# Editing a helical minibinder against a Vibrio mobilisation domain protein

The target is a bacterial mobilisation domain-containing protein from Vibrio scophthalmi, possibly just one domain of it. The site is a long, mostly helical surface where hydrophobic side chains are interspersed with asparagines and charged residues.

Target sequence: MAKTHVIRARIEEDIYKHLEQEKKAKGYPDLSKLLRAKLENEVRDERVFSEFRSDILHYKNDMAKIGNNLNQIAHSLHLFLPVEEERLMKELVNINKIMVHLNLSLSEALIRVDTTRG

Starting binder, 65 residues: MTKEERKELAKELLEASMEFQKRFIDVHDALKDISNTEPIDKAYKKLRKADKARIKVVEKVDAAQ

A model of the two together, with the target as the first chain:
């Protein structure tokens, strides 16, 4: 049995009437099934948005670290000190691969949020 | 490719990379209010433009290697 918990609450009359109207309009056989659907959707939506916010924060933090690396490379290219152009180019190429990955990850996260919202 | 040409190509890739990084951060900042779509759309348009410019430079780098 997947359903092992019962929750009870008293609700005001206007809320009850609204739920009965929604049950009828959406074709639910009883309020228990309507309320379960509402709770499941709310928990799923909350989890999706929480994961989205966590993901975009991680992508932002990684991109900020990339910004620091880019600034260091910019400094190296502008100094009179010996500069290993091949090494710096290699670093820039690697940074670009990571930036592509982060950009794709952001796009995928946005698609998942848009799909959930409908 | 000469040392000077390689340095100039590295500068070009650096500048495109910095512009892309800035626009990516701008999109993240706009997403703080995900329901306000106009700032998000504006930021994302700029990110796509920076991405296209960066890709052209990456293609030059790949061809030079």
């Amino acid at each position: 049995m997947a359903k092992t918990h019962v929750i009870r609450a008293r609700i005001e009359e206007d809320i009850y009437k609204h739920l009965e109207q929604e049950k009828k309009a959406k074709g639910y056989p009883d309020l228990s099934k309507l309320l379960r659907a509402k709770l499941e959707n709310e928990v799923r939506d909350e989890r999706v948005f929480s994961e989205f916010r966590s993901d975009i924060l991680h992508y932002k933090n990684d991109m900020a670290k990339i910004g620091n690396n880019l600034n260091q490379i910019a400094h190296s290219l502008h100094l009179f000190l010996p500069v290993e152009e091949e090494r710096l180019m290699k670093e820039l190429v690697n940074i670009n691969k990571i930036m592509v990955h982060l950009n794709l990850s952001l796009s995928e996260a946005l698609i998942r949020v848009d799909t959930t919202r409908g | 490719m000469t040392k000077e040409e390689r340095k100039e190509l590295a500068k070009e890739l650096l500048e495109a990379s910095m512009e892309f990084q800035k626009r990516f951060i701008d999109v993240h900042d706009a997403l703080k209010d995900i329901s306000n779509t106009e700032p998000i759309d504006k930021a994302y348009k700029k990110l796509r433009k920076a991405d296209k410019a960066r890709i052209k430079v990456v293609e030059k780098v790949d061809a030079a290697q």

The binder's first helix makes most of the starting contacts, with support from a loop and the second helix. None of these binders has been made or tested, so all structures and binding effects are predictions. Each round edits the best design so far, called the reference.

## Round 1: H28E and Y44H

Together, H28E and Y44H are predicted to weaken binding. Binder His28 packs against target Ile56 and Lys60, whereas Glu28 only grazes Ser105. Binder position 44 leaves target Ser107 and Leu110 for Glu51, Phe52, Asp55 and Tyr59. The binder has shifted to a different pose, and neither edit can be blamed alone. The starting design remains the reference.

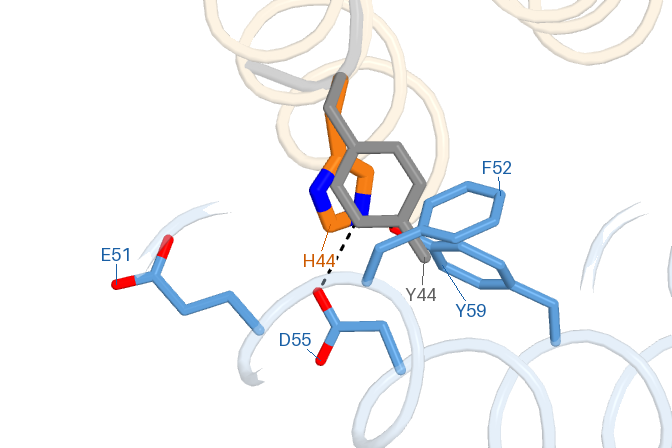
Y44H with the old binder laid onto the new pose, showing the old side chain in gray, the new in orange, and target Glu51, Phe52, Asp55 and Tyr59 in blue. Here and below, any dashes link polar atoms that lie close in one sampled model; the description keeps to bonds found in a majority of the models.

## Round 2: L13Y and V58H

The pair L13Y and V58H is strongly disfavored by the calculation. Binder Tyr13 keeps the leucine's contact with target Leu92 and adds Asn96, while His58 loses the valine's light touch on Asn96. Packing grows farther along the first helix, but binder Lys3 and Leu9 let go of target Glu85 and Met89. The larger rings may keep that end from seating.

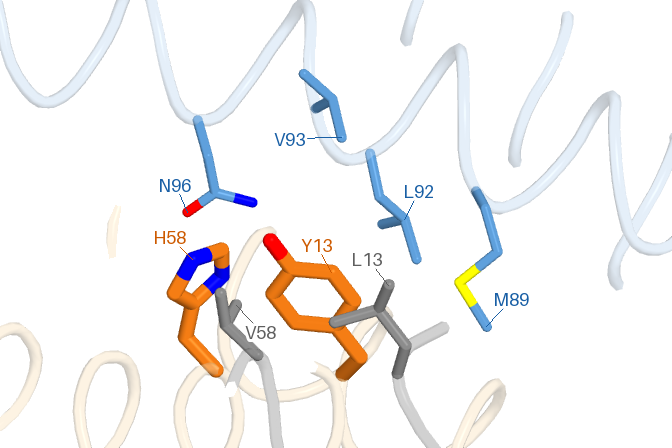
L13Y and V58H beside target Met89, Leu92, Val93 and Asn96.

## Round 3: M18K

With M18K, predicted affinity decreases sharply. Binder Met18 rests against target Leu70, and the lysine variant cannot be placed reliably. Both side chains are long and flexible, so the likely problem is bringing a charge to a hydrophobic contact.

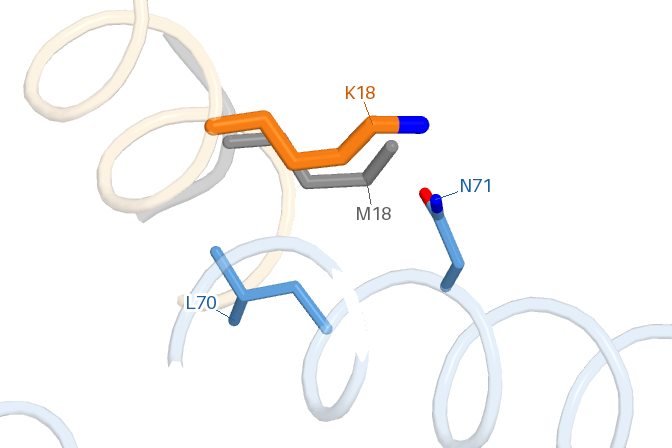
M18K near target Leu70 and Asn71.

## Round 4: Y44L

Y44L is predicted to bind far worse. Tyr44, on the binder's second helix, hydrogen-bonds to target Ser107 and lies against Leu110. Leucine has no hydroxyl and replaces a flat ring with a branched shape, but without a dependable pose it is unclear which difference matters.

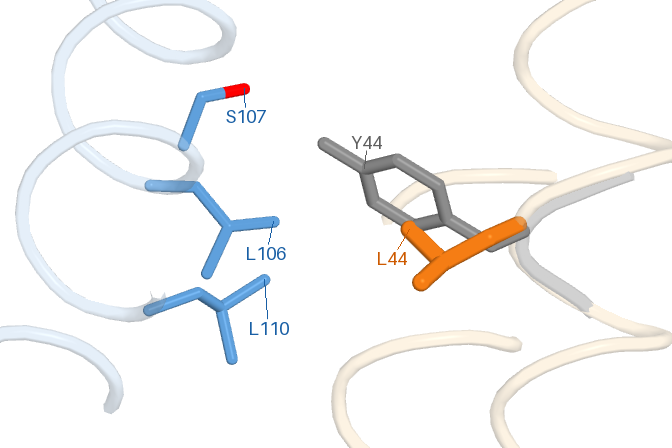
Y44L overlaid on the reference pose, with target Leu106, Ser107 and Leu110.

## Round 5: L13N and I34V

For L13N with I34V, the predicted effect is strongly negative. In the reference, binder Leu13 meets target Leu92, and Ile34 in the binder's loop meets target Phe52. The variant has no convincing placement. Both edits remove hydrophobic surface, plausibly loosening widely separated parts of the interface at once.

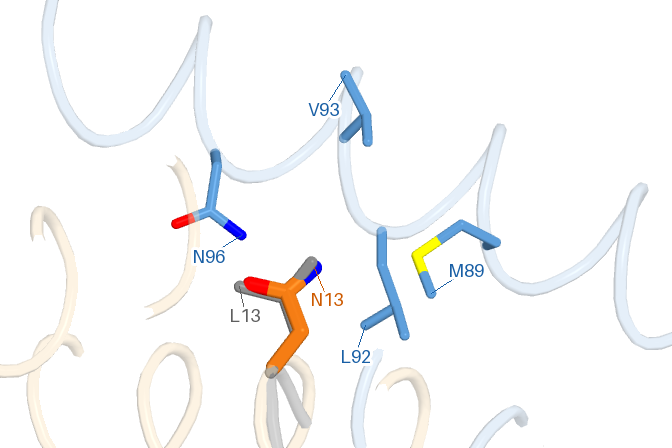
L13N laid onto the reference pose, among target Met89, Leu92, Val93 and Asn96.

## Round 6: K32E and R48Q

Combining K32E and R48Q is favored by the calculation. Neither position holds a steady target contact before or after, but binder Asp29 gains a salt bridge to target Lys60. Making the binder less positive may ease its approach to that lysine, although the edits are not separated. Both carry forward into the new reference.

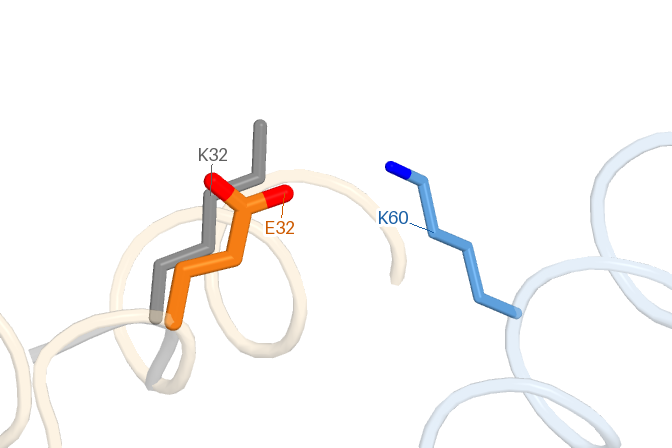
K32E shown with target Lys60.

## Round 7: H28F

Predicted affinity increases with H28F. In the current reference, binder His28 contacts target Ile56, Lys60 and Leu106. Phenylalanine keeps these and adds Tyr59, while binder Leu14 picks up target Leu77. A nonpolar ring probably suits this largely hydrophobic patch, which includes the carbon stretch of the lysine. Phe28 joins the reference.

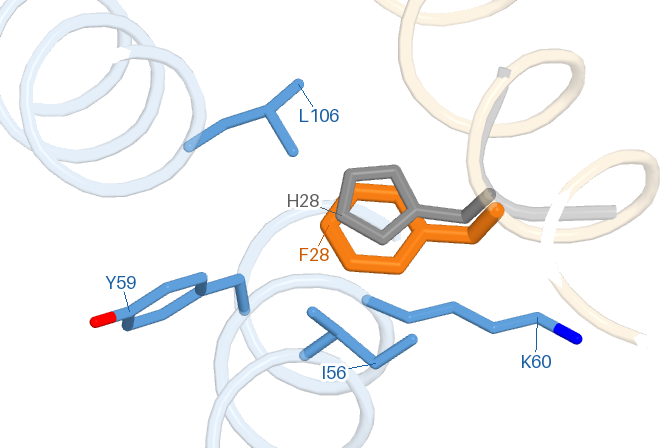
H28F among target Ile56, Tyr59, Lys60 and Leu106.

## Round 8: K7I, F28L and D41E

K7I, F28L and D41E leave predicted affinity about level. Binder Leu28 reaches the same partners as Phe28, suggesting that an aromatic ring is optional there. Binder position 7 moves from target Phe80 to Glu85, and position 41 stays off the interface. Contacts elsewhere are both gained and lost, so opposing effects could be cancelling. The edits are not kept.

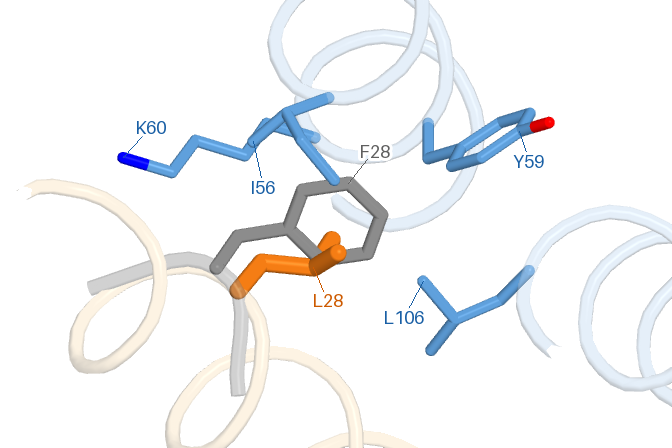
F28L against target Ile56, Tyr59, Lys60 and Leu106.

## Round 9: Y44N

Y44N is predicted to bind about as well as the reference, which stays in place. Binder Asn44 gives up the hydrogen bond to target Ser107 and hardly reaches Leu110, but binder Asp51 gains a hydrogen bond to target Asn103. Tyrosine is therefore replaceable. Set beside Y44L, this hints that polar character matters more here than bulk.

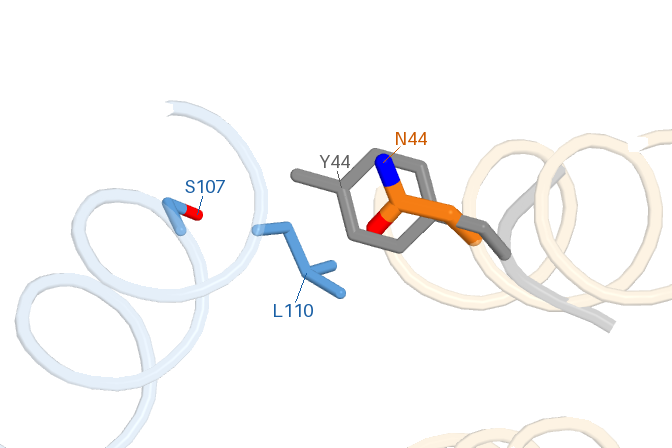
Y44N next to target Ser107 and Leu110.

## Round 10: Q21W, F28A and V58K

The set Q21W, F28A and V58K is predicted to weaken binding greatly. Binder Trp21 preserves the glutamine's hydrogen bond to the target Met63 backbone but loses Leu70. Ala28 retains only a faint contact with target Ile56, and binder Lys58 settles against target Val93. Uncovering the patch beneath Phe28 is a plausible cost, though the other edits may contribute.

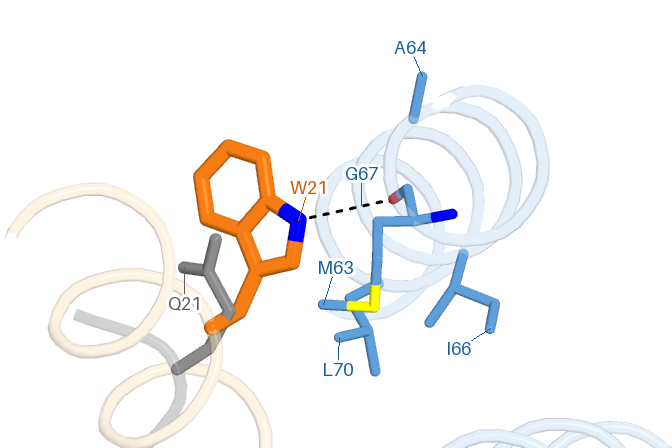
Q21W with target Met63, Ala64, Ile66, Gly67 and Leu70.

## Round 11: R6K

The predicted effect of R6K is roughly neutral. Binder Arg6 forms a salt bridge with target Glu85, whereas lysine merely brushes Met89. That ion pair seems to add little, as is common when water competes for the charges. The reference keeps arginine.

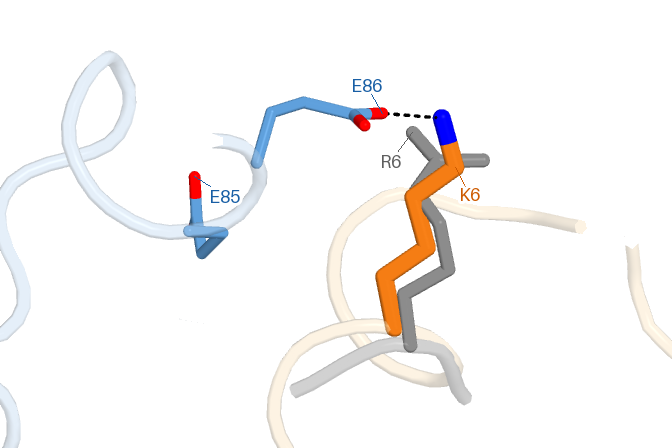
R6K near target Glu85 and Glu86.

## Round 12: L9I, L31M and R54E

With L9I, L31M and R54E, predicted affinity decreases steeply. Binder Ile9 still meets target Met89, while Met31 keeps target Ile56 and Leu110 but loses Phe52. Binder Glu54 touches target Asn96 without the arginine's hydrogen bond. Poorer packing, the missing bond and the charge reversal could all play a part.

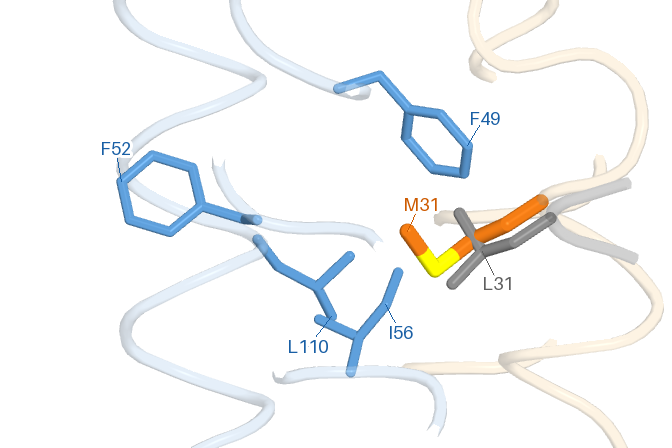
L31M among target Phe49, Phe52, Ile56 and Leu110.

## Round 13: L14A, F24Y and D51N

L14A, F24Y and D51N together are predicted to strengthen binding. Binder Tyr24 retains the phenylalanine's packing with target Tyr59, Met63, Leu102 and Leu106, and adds a hydrogen bond to the Leu102 backbone. Ala14 keeps only target Leu92 from the leucine's broad footprint, and Asn51, like the aspartate, just skims target Asn103.

Elsewhere, binder Arg6 gains a salt bridge to target Glu86, while the one from binder Asp29 to target Lys60 disappears. A hydroxyl that finds a partner without disturbing the ring's packing is an attractive explanation, but no variant isolates it. All three edits enter the reference.

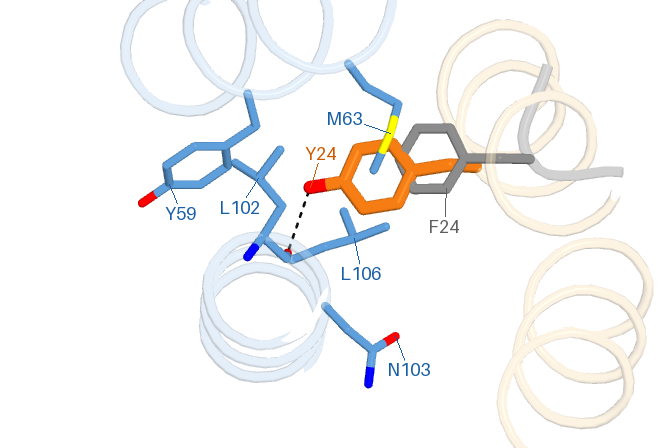
F24Y with target Tyr59, Met63, Leu102, Asn103 and Leu106.

## Round 14: R54H

R54H is heavily disfavored by the calculation. Binder Arg54 hydrogen-bonds to target Asn96 and lies along Asn96 and Met99. The histidine variant yields no trustworthy pose. The shorter side chain probably cannot supply the same reach and hydrogen bonding from the second helix.

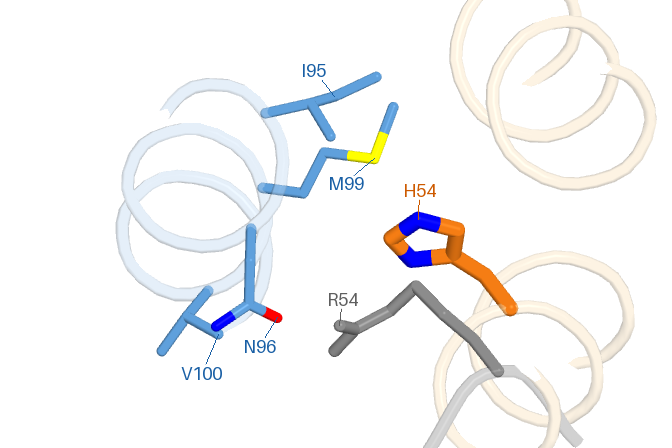
R54H beside target Ile95, Asn96, Met99 and Val100.

## Round 15: D33W and Q48S

The design carrying D33W and Q48S is predicted to bind much worse. Binder loop position 33 has no lasting target contact as either residue. Binder Gln48, however, now hydrogen-bonds to target Asn103 in the reference, and the shorter serine does not. Binder Leu31 also loses target Leu110. These losses may explain the drop, though tryptophan could also disturb the loop.

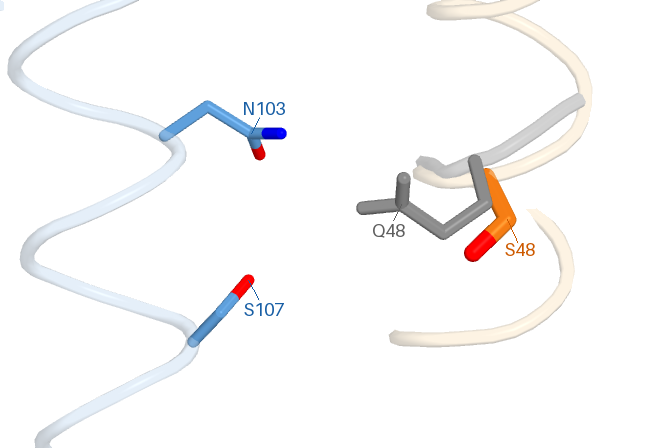
Q48S near target Asn103 and Ser107.

## Round 16: F28M, I40A and R54Y

F28M, I40A and R54Y have a large negative predicted effect. They replace the binder's well-packed Phe28, its marginal Ile40 near target Leu110 and Arg117, and the arginine that bonds to target Asn96. No reliable pose shows what the replacements do. The result agrees with R54H but cannot be assigned to position 54 alone.

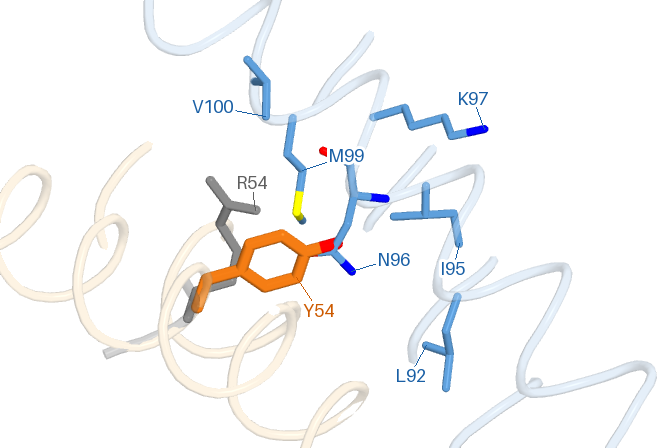
R54Y overlaid on the reference pose, with target residues including Ile95, Asn96, Met99 and Val100.

## Round 17: A14D

A14D is predicted to weaken binding severely. Binder Ala14 touches target Leu92, and the aspartate variant cannot be positioned with confidence. Since both leucine and alanine are accommodated here, size is an unlikely cause. Burying a carboxylate among the target's leucines is the more probable penalty.

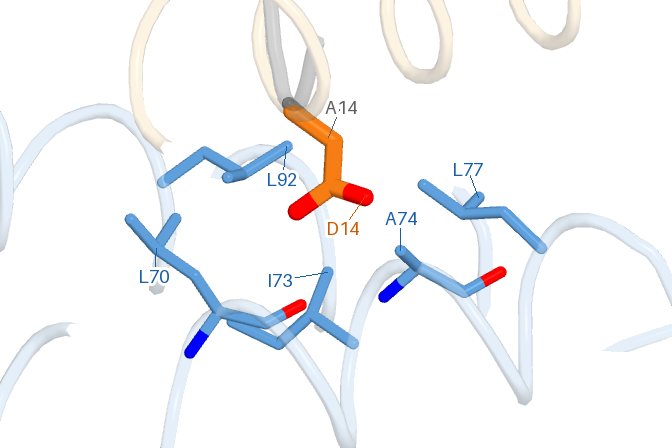
A14D laid onto the reference pose, facing target Leu70, Ile73, Ala74, Leu77 and Leu92.

## Round 18: S35F

S35F leaves predicted affinity essentially unchanged. Ser35 in the binder's loop makes no persistent contact, while phenylalanine reaches target Phe49 and Arg117. The contacts do not explain why this extra packing brings no gain. The reference keeps serine.

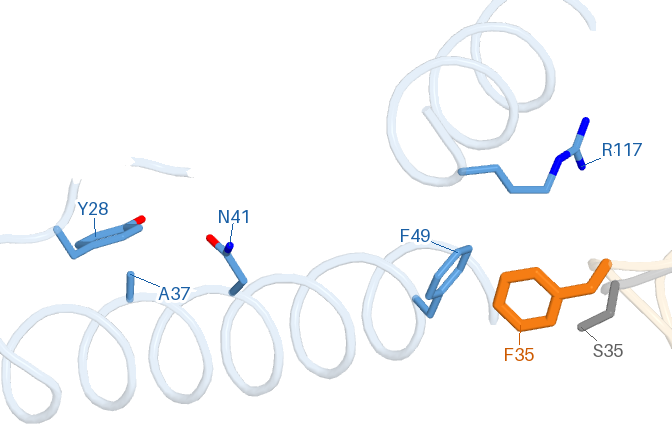
S35F with target Tyr28, Ala37, Asn41, Phe49 and Arg117.

## The final design

The best design overall is the reference from round 13, carrying L14A, F24Y, H28F, K32E, R48Q and D51N. It is predicted to bind far better than the start, and its interface is modelled with confidence.

Final sequence: MTKEERKELAKELAEASMEFQKRYIDVFDALEDISNTEPIDKAYKKLQKANKARIKVVEKVDAAQ

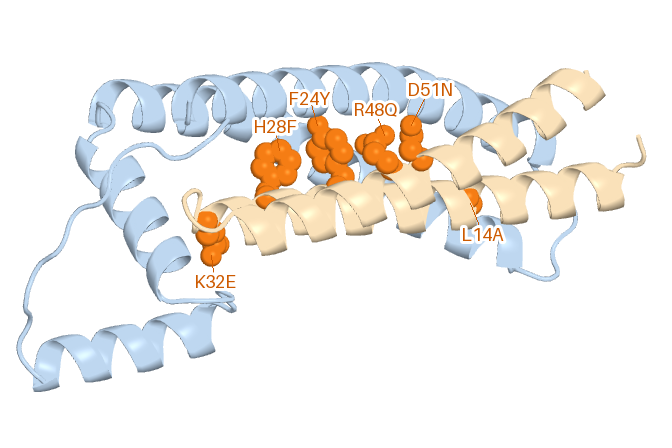
The whole final complex, with the target pale blue, the binder pale orange and side chains that differ from the start as orange spheres.

## What this target wants from a binder

The predictions favor a mostly hydrophobic face along the binder's first helix. Leu9, Leu13, Ala14 and Met18 cover target Met89, Leu92 and Leu70. Farther along, binder position 24 suits an aromatic ring, with tyrosine also bonding to the target Leu102 backbone. Position 28 suits a sizeable nonpolar residue, phenylalanine or probably leucine, against target Ile56, Tyr59 and Leu106. Binder Leu31 and Ile34 continue the strip over target Phe52.

Polar side chains with enough reach complete the favored interface. Binder Gln21 bonds to the target Met63 backbone, Ser17 and Arg54 to target Asn96, and Gln48 to target Asn103. Of these, Arg54 has the most direct support. Binder position 44 accepts tyrosine or asparagine, and the less positive surface given jointly by Glu32 and Gln48 is favored.

The calculations argue against aspartate at binder position 14, lysine at 18, leucine at 44 and histidine at 54. With less certainty, because the edits come in groups, they also disfavor replacing Leu13 or putting alanine or glutamate at 28. Overall, they favor keeping charge out of the hydrophobic strip and preserving the hydrogen bonds beside it, with little to gain from extra packing at position 35.